Engineer: A tyrosine on the target's sheet lies where the binder's helix and strand both make contact. The target is a HicB family antitoxin of a type II toxin-antitoxin system, from a candidate division KSB1 bacterium.

Target: MKLLTKEKDTAIFVPEKKMDVVVFRDDDQYTAYCPDLDLATAQDSPEAAIEDIILAIREYVEDYMKNFETYSKSPNRKQHLPLIQHIVSLKDDWELREIIEVRYGDIYIRSV

Starting 69-residue minibinder: QKEIIEIVEISLKLSNESEEESIFRAIGKQLRKVRKKYKGPVTAIIEIERNENDIILTIYFRLRKKKKQ

The two are predicted to dock like this:
Amino acid sequence: MKLLTKEKDTAIFVPEKKMDVVVFRDDDQYTAYCPDLDLATAQDSPEAAIEDIILAIREYVEDYMKNFETYSKSPNRKQHLPLIQHIVSLKDDWELREIIEVRYGDIYIRSV
Amino acid sequence: QKEIIEIVEISLKLSNESEEESIFRAIGKQLRKVRKKYKGPVTAIIEIERNENDIILTIYFRLRKKKKQ
């Protein structure tokens, strides 16, 4: 937990947990990868890839909660639970986007 | 989580490139192949197993839900 202090004397607690989304290009394909939830999608533009991975994340969170016994006990997925619970607590799409940190990888130059 | 349309298993050898780069390249390559085959957006659900000199990447592909209208 980290305290964020603005110029005003108001202390604001903002979750430090960020969800990484790496966008990398391979010719005419843009892949968005979220290592924190082990999800990836691909689209024809970086903007579309970002929108697509956000949709995939929301679908995964819904699926996780609907099949909680299975996912929360899975060796490969139980570690997602703290982040899943955090996402569930978010009010709206704006707040979800606030915890996503998008990085553009240089990997597309090397993937040739 | 239901309709897994394809599963691939990839063994990555770590030589002089980073683990992260190898994983990213493999994911992108497989997504390109599956997107061409199924002509639609797919989600890659990834499992990584790390050995001493290898990374085994298992990718489950699920077709994304289409908008109903």
């Amino acid at each position: 937990m980290k305290l964020l202090t603005k110029e005003k004397d108001t202390a604001i607690f903002v979750p430090e947990k960020k969800m990484d989304v790496v966008v990398f290009r391979d010719d005419d394909q843009y892949t968005a990868y979220c290592p924190d939830l082990d999800l990836a999608t691909a689209q024809d533009s970086p903007e579309a890839a970002i929108e697509d991975i956000i949709l995939a994340i929301r679908e995964y969170v819904e699926d996780y909660m609907k099949n909680f016994e299975t996912y929360s006990k899975s060796p490969n997925r139980k570690q997602h639970l703290p982040l899943i619970q955090h996402i569930v607590s978010l009010k709206d799409d704006w707040e979800l986007r606030e915890i996503i940190e998008v990085r553009y990888g240089d990997i597309y130059i090397r993937s040739v | 989580q239901k309709e897994i349309i394809e599963i691939v298993e990839i063994s990555l050898k770590l030589s002089n490139e980073s683990e992260e780069e190898s994983i990213f390249r493999a994911i992108g390559k497989q997504l390109r192949k599956v997107r061409k085959k199924y002509k639609g957006p797919v989600t890659a659900i990834i499992e990584i197993e790390r050995n001493e000199n290898d990374i085994i990447l298992t990718i489950y592909f699920r077709l994304r839900k289409k908008k109903k209208q």

Analyst: Every structure and change in binding here is computed, not measured. The binder's second strand pairs with target Asp38 and Ala40, while its first helix lies across the sheet. Mutations are always in the binder, each trial building on the best so far, the working design.

Engineer: Does Glu21Asp with Ala44Leu and Ile46Val improve or spoil binding? Helix residue Glu21 has no steady contact. On the strand, Ala44 pairs with target Ala40, and Ile46 rests against Tyr33 and Asp38.

Analyst: It is predicted to spoil it. The backbone pairing survives, but Val46 loses the packing. A shorter side chain there or crowding by Leu44 could be responsible.

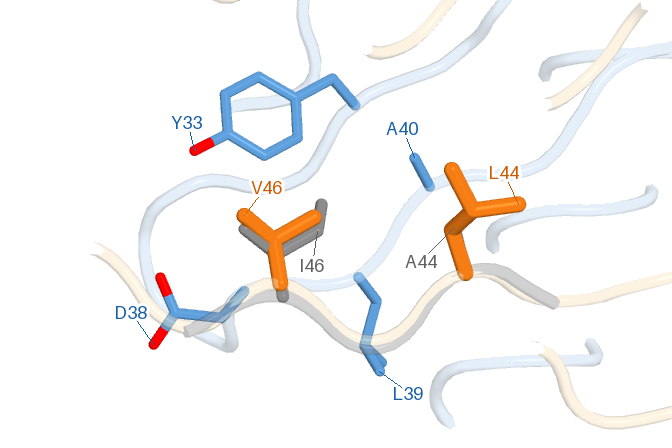
Ile46Val and Ala44Leu, old side chains gray and new ones orange, with target Tyr33, Asp38 and Ala40 in blue. Each close-up shows one of several predicted models, with close polar atoms joined by dashes; a bond that most other predictions lack is treated as absent in the text.

Engineer: Does Arg32Gln bind better or worse? This helix arginine forms salt bridges with target Asp26 and Asp28.

Analyst: Neither; modelled binding is about the same, so Arg32 stays. Glutamine keeps the hydrogen bonds to target Asp26 and Gln29 and adds one to Asp27, perhaps offsetting the lost bridges.

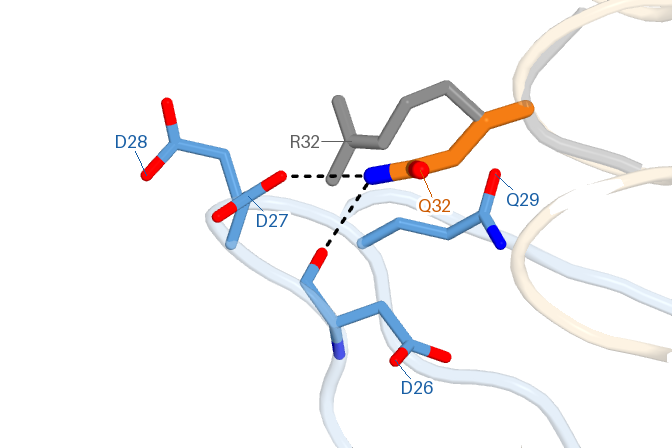
Arg32Gln with target Asp26, Asp27, Asp28 and Gln29.

Engineer: Should I prioritize Ala44Ile, where the alanine nestles against target Ala40?

Analyst: No, predicted binding falls sharply. Ile44 still pairs with Ala40, but binder Arg62 loses target Asp63, and binder Arg64 loses target Leu55. The added bulk may shift how the binder sits.

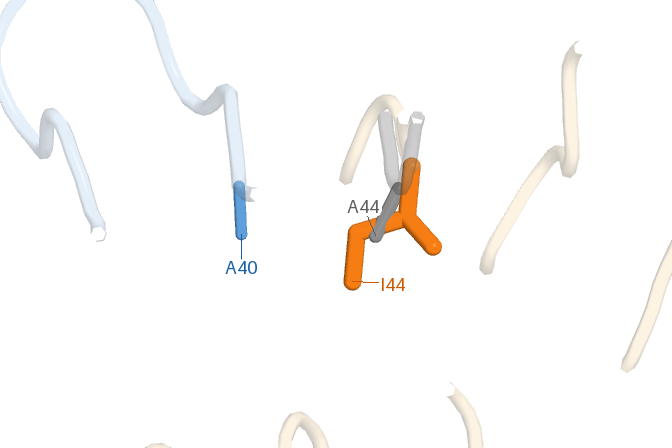
Ala44Ile with target Ala40.

Engineer: How would you categorise Leu31Gly? This helix leucine covers target Ala40, Thr41 and Ala42.

Analyst: Affinity-reducing, as computed. Glycine only grazes target Gln29, and binder Arg62 loses its salt bridge. Removing the side chain probably uncovers the patch and may loosen the helix.

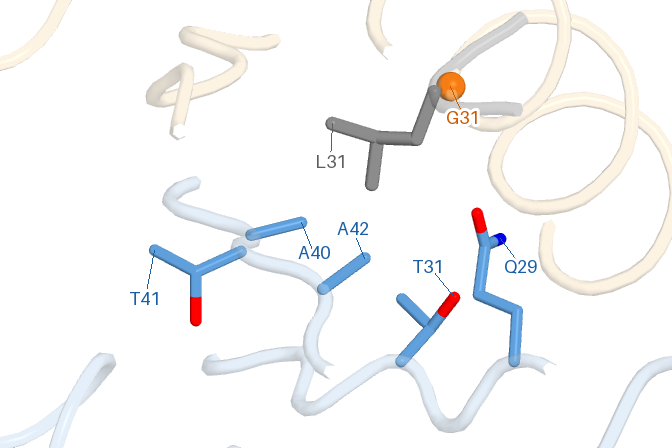
Leu31Gly with target Gln29, Ala40, Thr41 and Ala42.

Engineer: Is Leu31Met, over that same patch, predicted to strengthen or weaken binding?

Analyst: Neither, so Leu31 stays. Methionine covers the patch and reaches target Gln29. Binder Arg62 loses its bridge here too, suggesting that glycine's problem lies in the missing side chain.

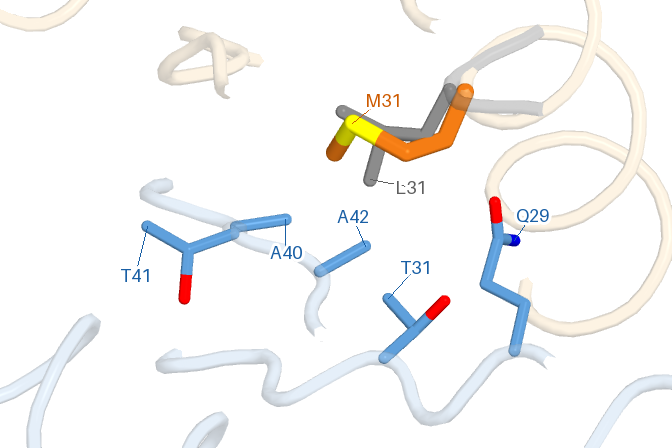
Leu31Met with target Gln29, Ala40, Thr41 and Ala42.

Engineer: Is Ile45Tyr harmful or helpful? This strand isoleucine just brushes target Asp38, Leu39 and Arg77.

Analyst: Helpful, by prediction, and it joins the working design. Tyrosine lies against target Leu39, Tyr60 and Arg77, its ring apparently filling space that isoleucine cannot. Target Arg77 also trades its salt bridge with binder Glu47 for a hydrogen bond to binder Ile46's backbone.

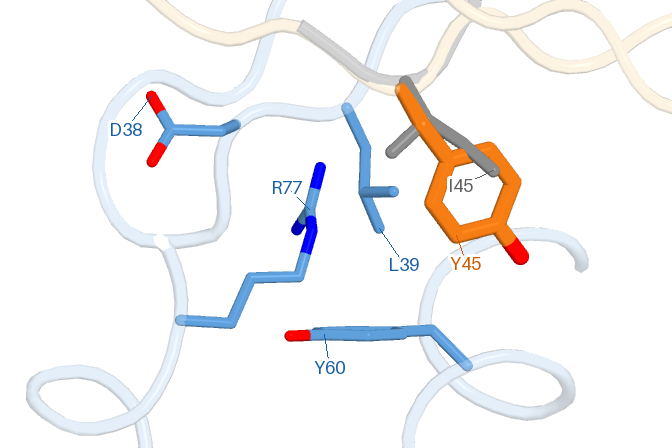
Ile45Tyr with target Leu39, Tyr60 and Arg77.

Engineer: Do Ser22Leu, Phe24Gln and Val42Ile improve or spoil things? On the helix, Ser22 has no steady contact, and Phe24 meets the target's Val22, Phe24 and Tyr33. Strand residue Val42 skims target Ala40 and Thr41.

Analyst: They improve predicted binding, and all are carried forward. Gln24 retains only target Phe24, Leu22 finds no partner, and Ile42 stays peripheral. The contacts don't explain the gain, and no single mutation can take credit.

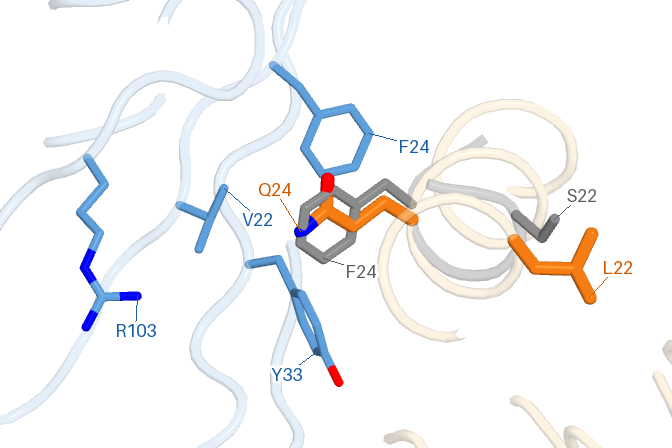
Phe24Gln and Ser22Leu with target Val22, Phe24 and Tyr33.

Engineer: Would Glu47Gly bind better or worse? This strand glutamate hydrogen-bonds to target Asn76.

Analyst: About the same in the prediction, so Glu47 stays. Glycine loses that contact, and binder Ile46 slips off target Tyr33, suggesting neither interaction is essential.

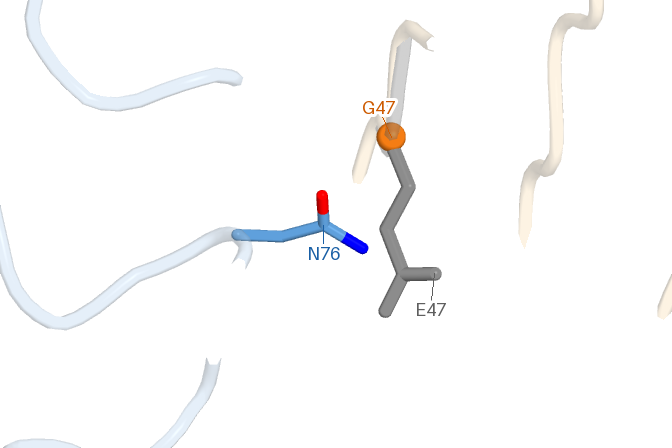
Glu47Gly with target Asn76.

Engineer: Should I prioritize Gly28Ala with Arg35Phe and Arg64Tyr? On the helix, Gly28 and Arg35 hydrogen-bond to target Gln29, and Arg35 bridges to target Asp44. Loop residue Arg64 bridges to target Asp52 and Glu59.

Analyst: No, expected binding falls steeply. Ala28 meets target Phe24, Phe35 lies over target Thr31 and Ala40 through Ala42, and Tyr64 hydrogen-bonds to target Asp52. Losing the arginines' salt bridges plausibly hurts despite new ones elsewhere, though the effects aren't separable.

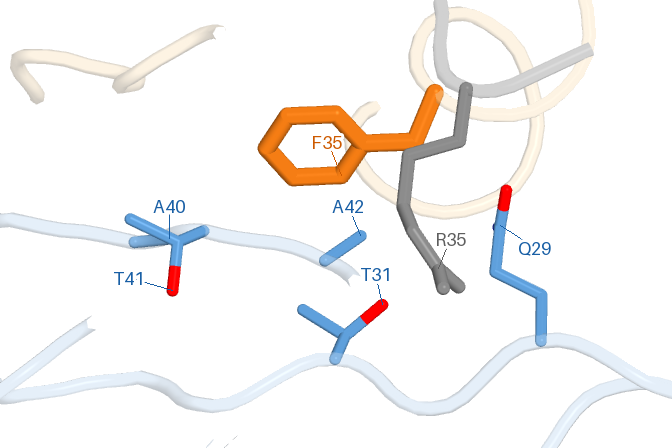
Arg35Phe, with the old binder laid onto the new pose, near target Gln29, Thr31 and Ala42.

Engineer: Categorise Gln1Met with Thr43Tyr and Arg62Tyr. Terminal Gln1 has no steady partner, Thr43 on the pairing strand touches target Ala56, and Arg62 on the third strand engages target Asp63 and Tyr71.

Analyst: Affinity-reducing, as modelled. Tyr43 adds contact with target Leu39, but Met1 and Tyr62 merely graze the target. Losing Arg62's salt bridge and hydrogen bond may contribute, as may the bulk of Tyr43.

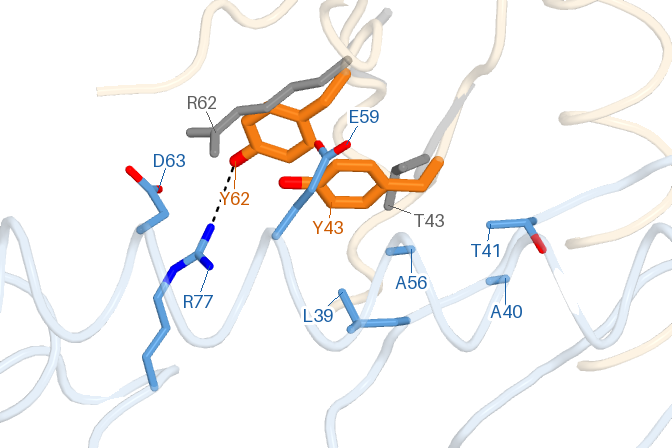
Thr43Tyr and Arg62Tyr with target Leu39, Ala56, Asp63 and Arg77.

Engineer: Does Glu47Arg, replacing the glutamate bonded to target Asn76, strengthen or weaken binding?

Analyst: Predicted binding holds about level, so it isn't adopted. Arginine touches Asn76 without the hydrogen bond. Charge seems to matter little here.

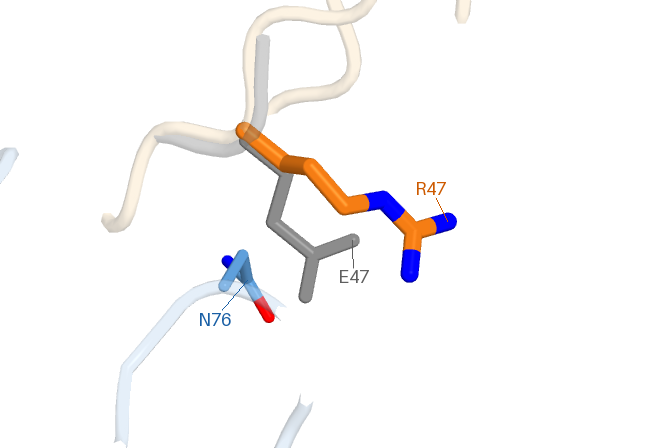
Glu47Arg with target Asn76.

Engineer: Is Glu20Arg harmful or helpful? This helix glutamate has no lasting target contact.

Analyst: Neither, going by the prediction, so Glu20 stays. Arginine gains a salt bridge to target Asp106, but at the interface's edge, water may offset its value.

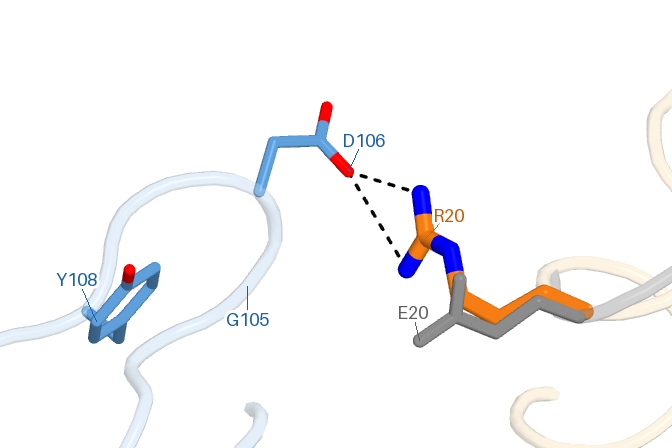
Glu20Arg with target Gly105, Asp106 and Tyr108.

Engineer: Do the helix mutations Glu21Trp, Ile23Met and Ile27Trp improve or spoil binding? Glu21 skims target Ile109 and Arg110, Ile23 brushes target Tyr33, and Ile27 rests on that tyrosine.

Analyst: They are predicted to do neither and aren't kept. Trp21 reaches target Phe24, Trp27 spans target Tyr33 and Ala40, and Met23 stays marginal. Binder Arg32 loses its backbone bond to target Gln29, possibly cancelling the added packing.

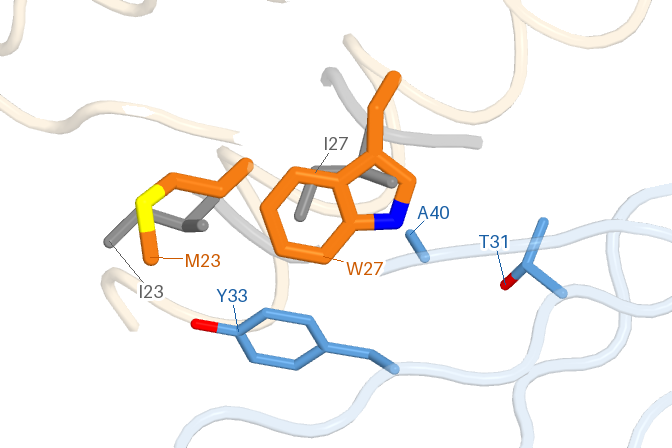
Ile27Trp and Ile23Met with target Thr31, Tyr33 and Ala40.

Engineer: If I order Ile48Leu, should I expect better or worse binding? This strand isoleucine lightly touches target Tyr33.

Analyst: Expect about the same; Ile48 stays. Leucine only skims target Tyr33 and Asn76, as might suit a conservative swap at the rim.

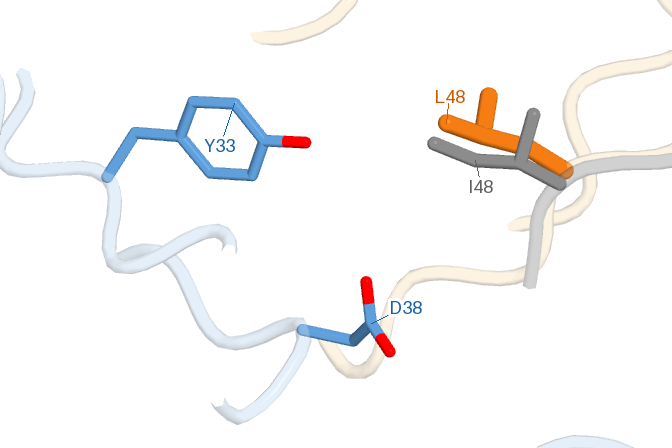
Ile48Leu with target Tyr33 and Asp38.

Engineer: Does Glu21Ala with Arg35Leu and Ala44Leu deserve priority? Glu21 grazes target Ile109 and Arg110, Arg35 holds target Gln29 and Asp44, and Ala44 pairs with target Ala40.

Analyst: No, computed binding drops greatly, and the pose changes. Leu44 now pairs with target Asp38, Leu35 lies on target Thr31, Thr41 and Ala42, and Ala21 remains marginal. Strand bulk and the lost salt bridge may both encourage the slip.

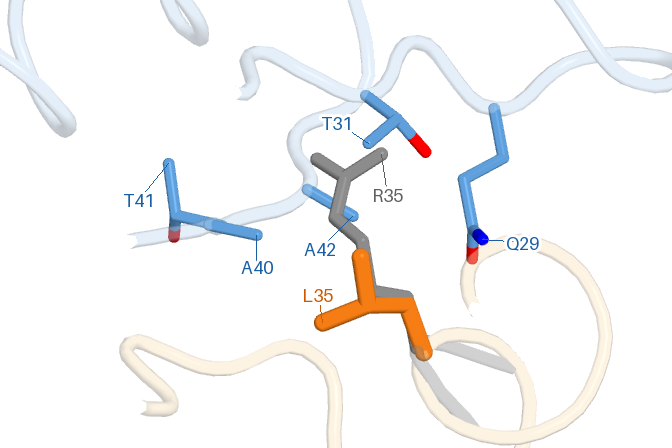
Arg35Leu, with the old binder laid onto the new pose, near target Thr31, Thr41 and Ala42.

Engineer: Which category fits Tyr45Ile with Glu47Phe and Lys66Arg? Tyr45 contacts target Leu39, Tyr60 and Arg77, Glu47 bonds to target Asn76, and loop residue Lys66 has no steady partner.

Analyst: Predicted affinity-reducing. Phe47 meets target Asn76 and Arg77, Arg66 stays free, and Ile45 makes only glancing contact. Losing the tyrosine is the likeliest cause, given its earlier benefit alone.

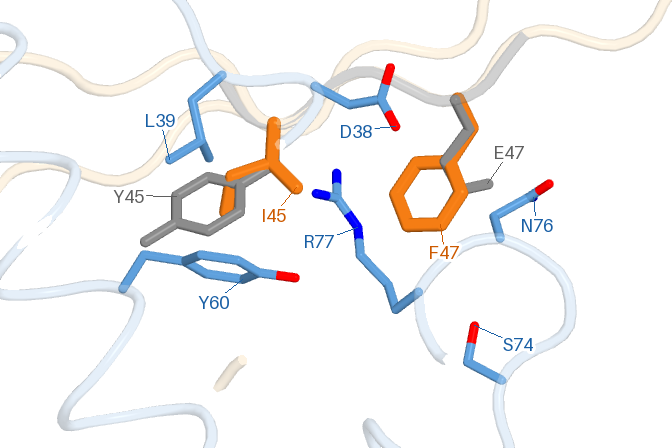
Tyr45Ile and Glu47Phe with target Leu39, Tyr60, Asn76 and Arg77.

Engineer: Do Ser18Val, Arg35Trp and Ala44Lys strengthen or weaken binding? Loop residue Ser18 has no steady contact, Arg35 bridges to target Asp44, and Ala44 sits against target Ala40.

Analyst: They are predicted to weaken it severely. The binder's placement is too uncertain to read contacts from. Trouble at binder positions 35 and 44 would fit earlier trials, but remains an inference.

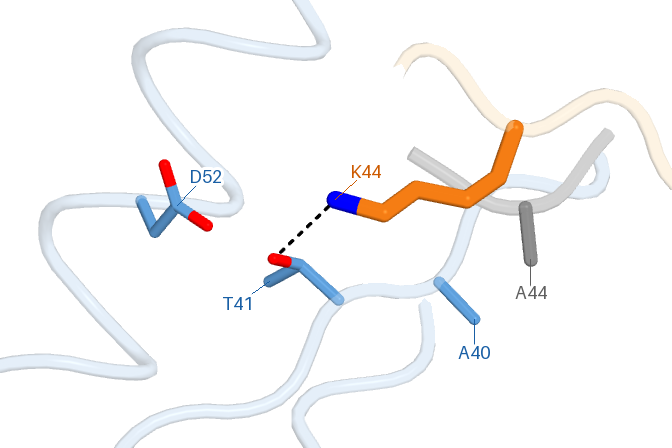
Ala44Lys with target Ala40, Thr41 and Asp52.

Engineer: Are Leu31Phe, Glu47Gln and Arg62Gln harmful or helpful? Leu31 covers target Ala40 through Ala42, Glu47 bonds to target Asn76, and Arg62 holds target Asp63 and Tyr71.

Analyst: Neither, as predicted, so the working design stands. Phe31 covers the same patch plus target Thr31, and Gln47 keeps the hydrogen bond. Gln62 loses its partners, while binder Lys2 picks up target Tyr71. Arg62 therefore looks replaceable, at least in this combination.

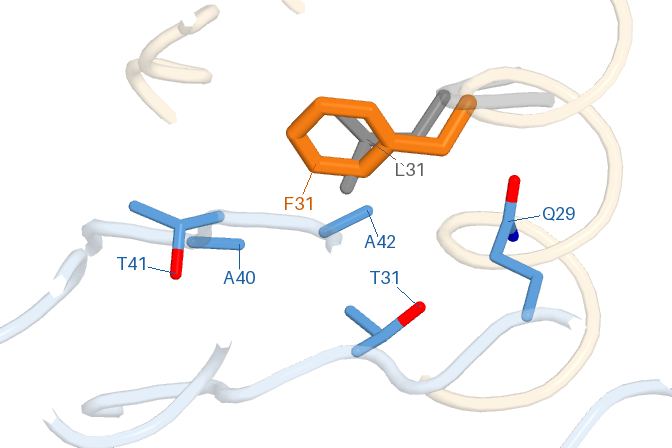
Leu31Phe with target Thr31, Ala40, Thr41 and Ala42.

Engineer: Which design comes out best overall?

Analyst: The one carrying Ser22Leu, Phe24Gln, Val42Ile and Ile45Tyr, predicted to bind far better than the start: QKEIIEIVEISLKLSNESEEELIQRAIGKQLRKVRKKYKGPITAYIEIERNENDIILTIYFRLRKKKKQ

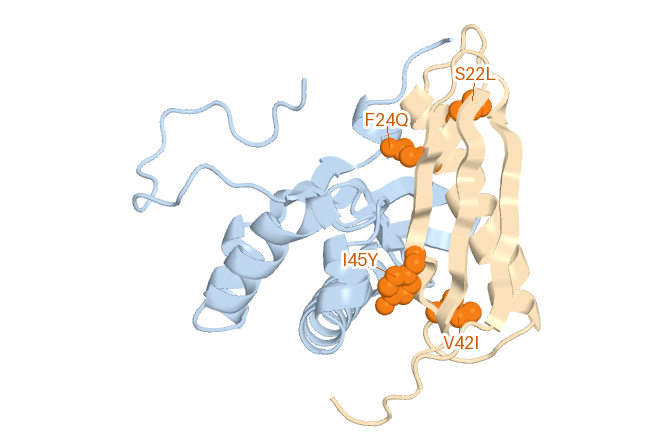
The final complex, target pale blue and binder pale orange, with side chains that differ from the start as orange spheres.

Engineer: What does this target want from a binder?

Analyst: The predictions favor a strand paired with target Asp38 and Ala40, carrying a small alanine at binder position 44 and a tyrosine at 45 that reaches target Leu39, Tyr60 and Arg77. Binder Ile46 is the cautious choice beside them.

On the helix, they favor a substantial hydrophobic side chain at 31: leucine, methionine or, in combination, phenylalanine. Binder Arg35 and Arg64 look worth keeping opposite the target's acidic residues, although neither is changed alone. Leu22, Gln24 and Ile42 are favored as a set. Position 47 tolerates varied chemistry, and 32 accepts glutamine.

They argue against bulk at 44, glycine at 31 and, less certainly, hydrophobic replacements for Arg35. Extra contacts at the rim do not by themselves promise better predicted binding.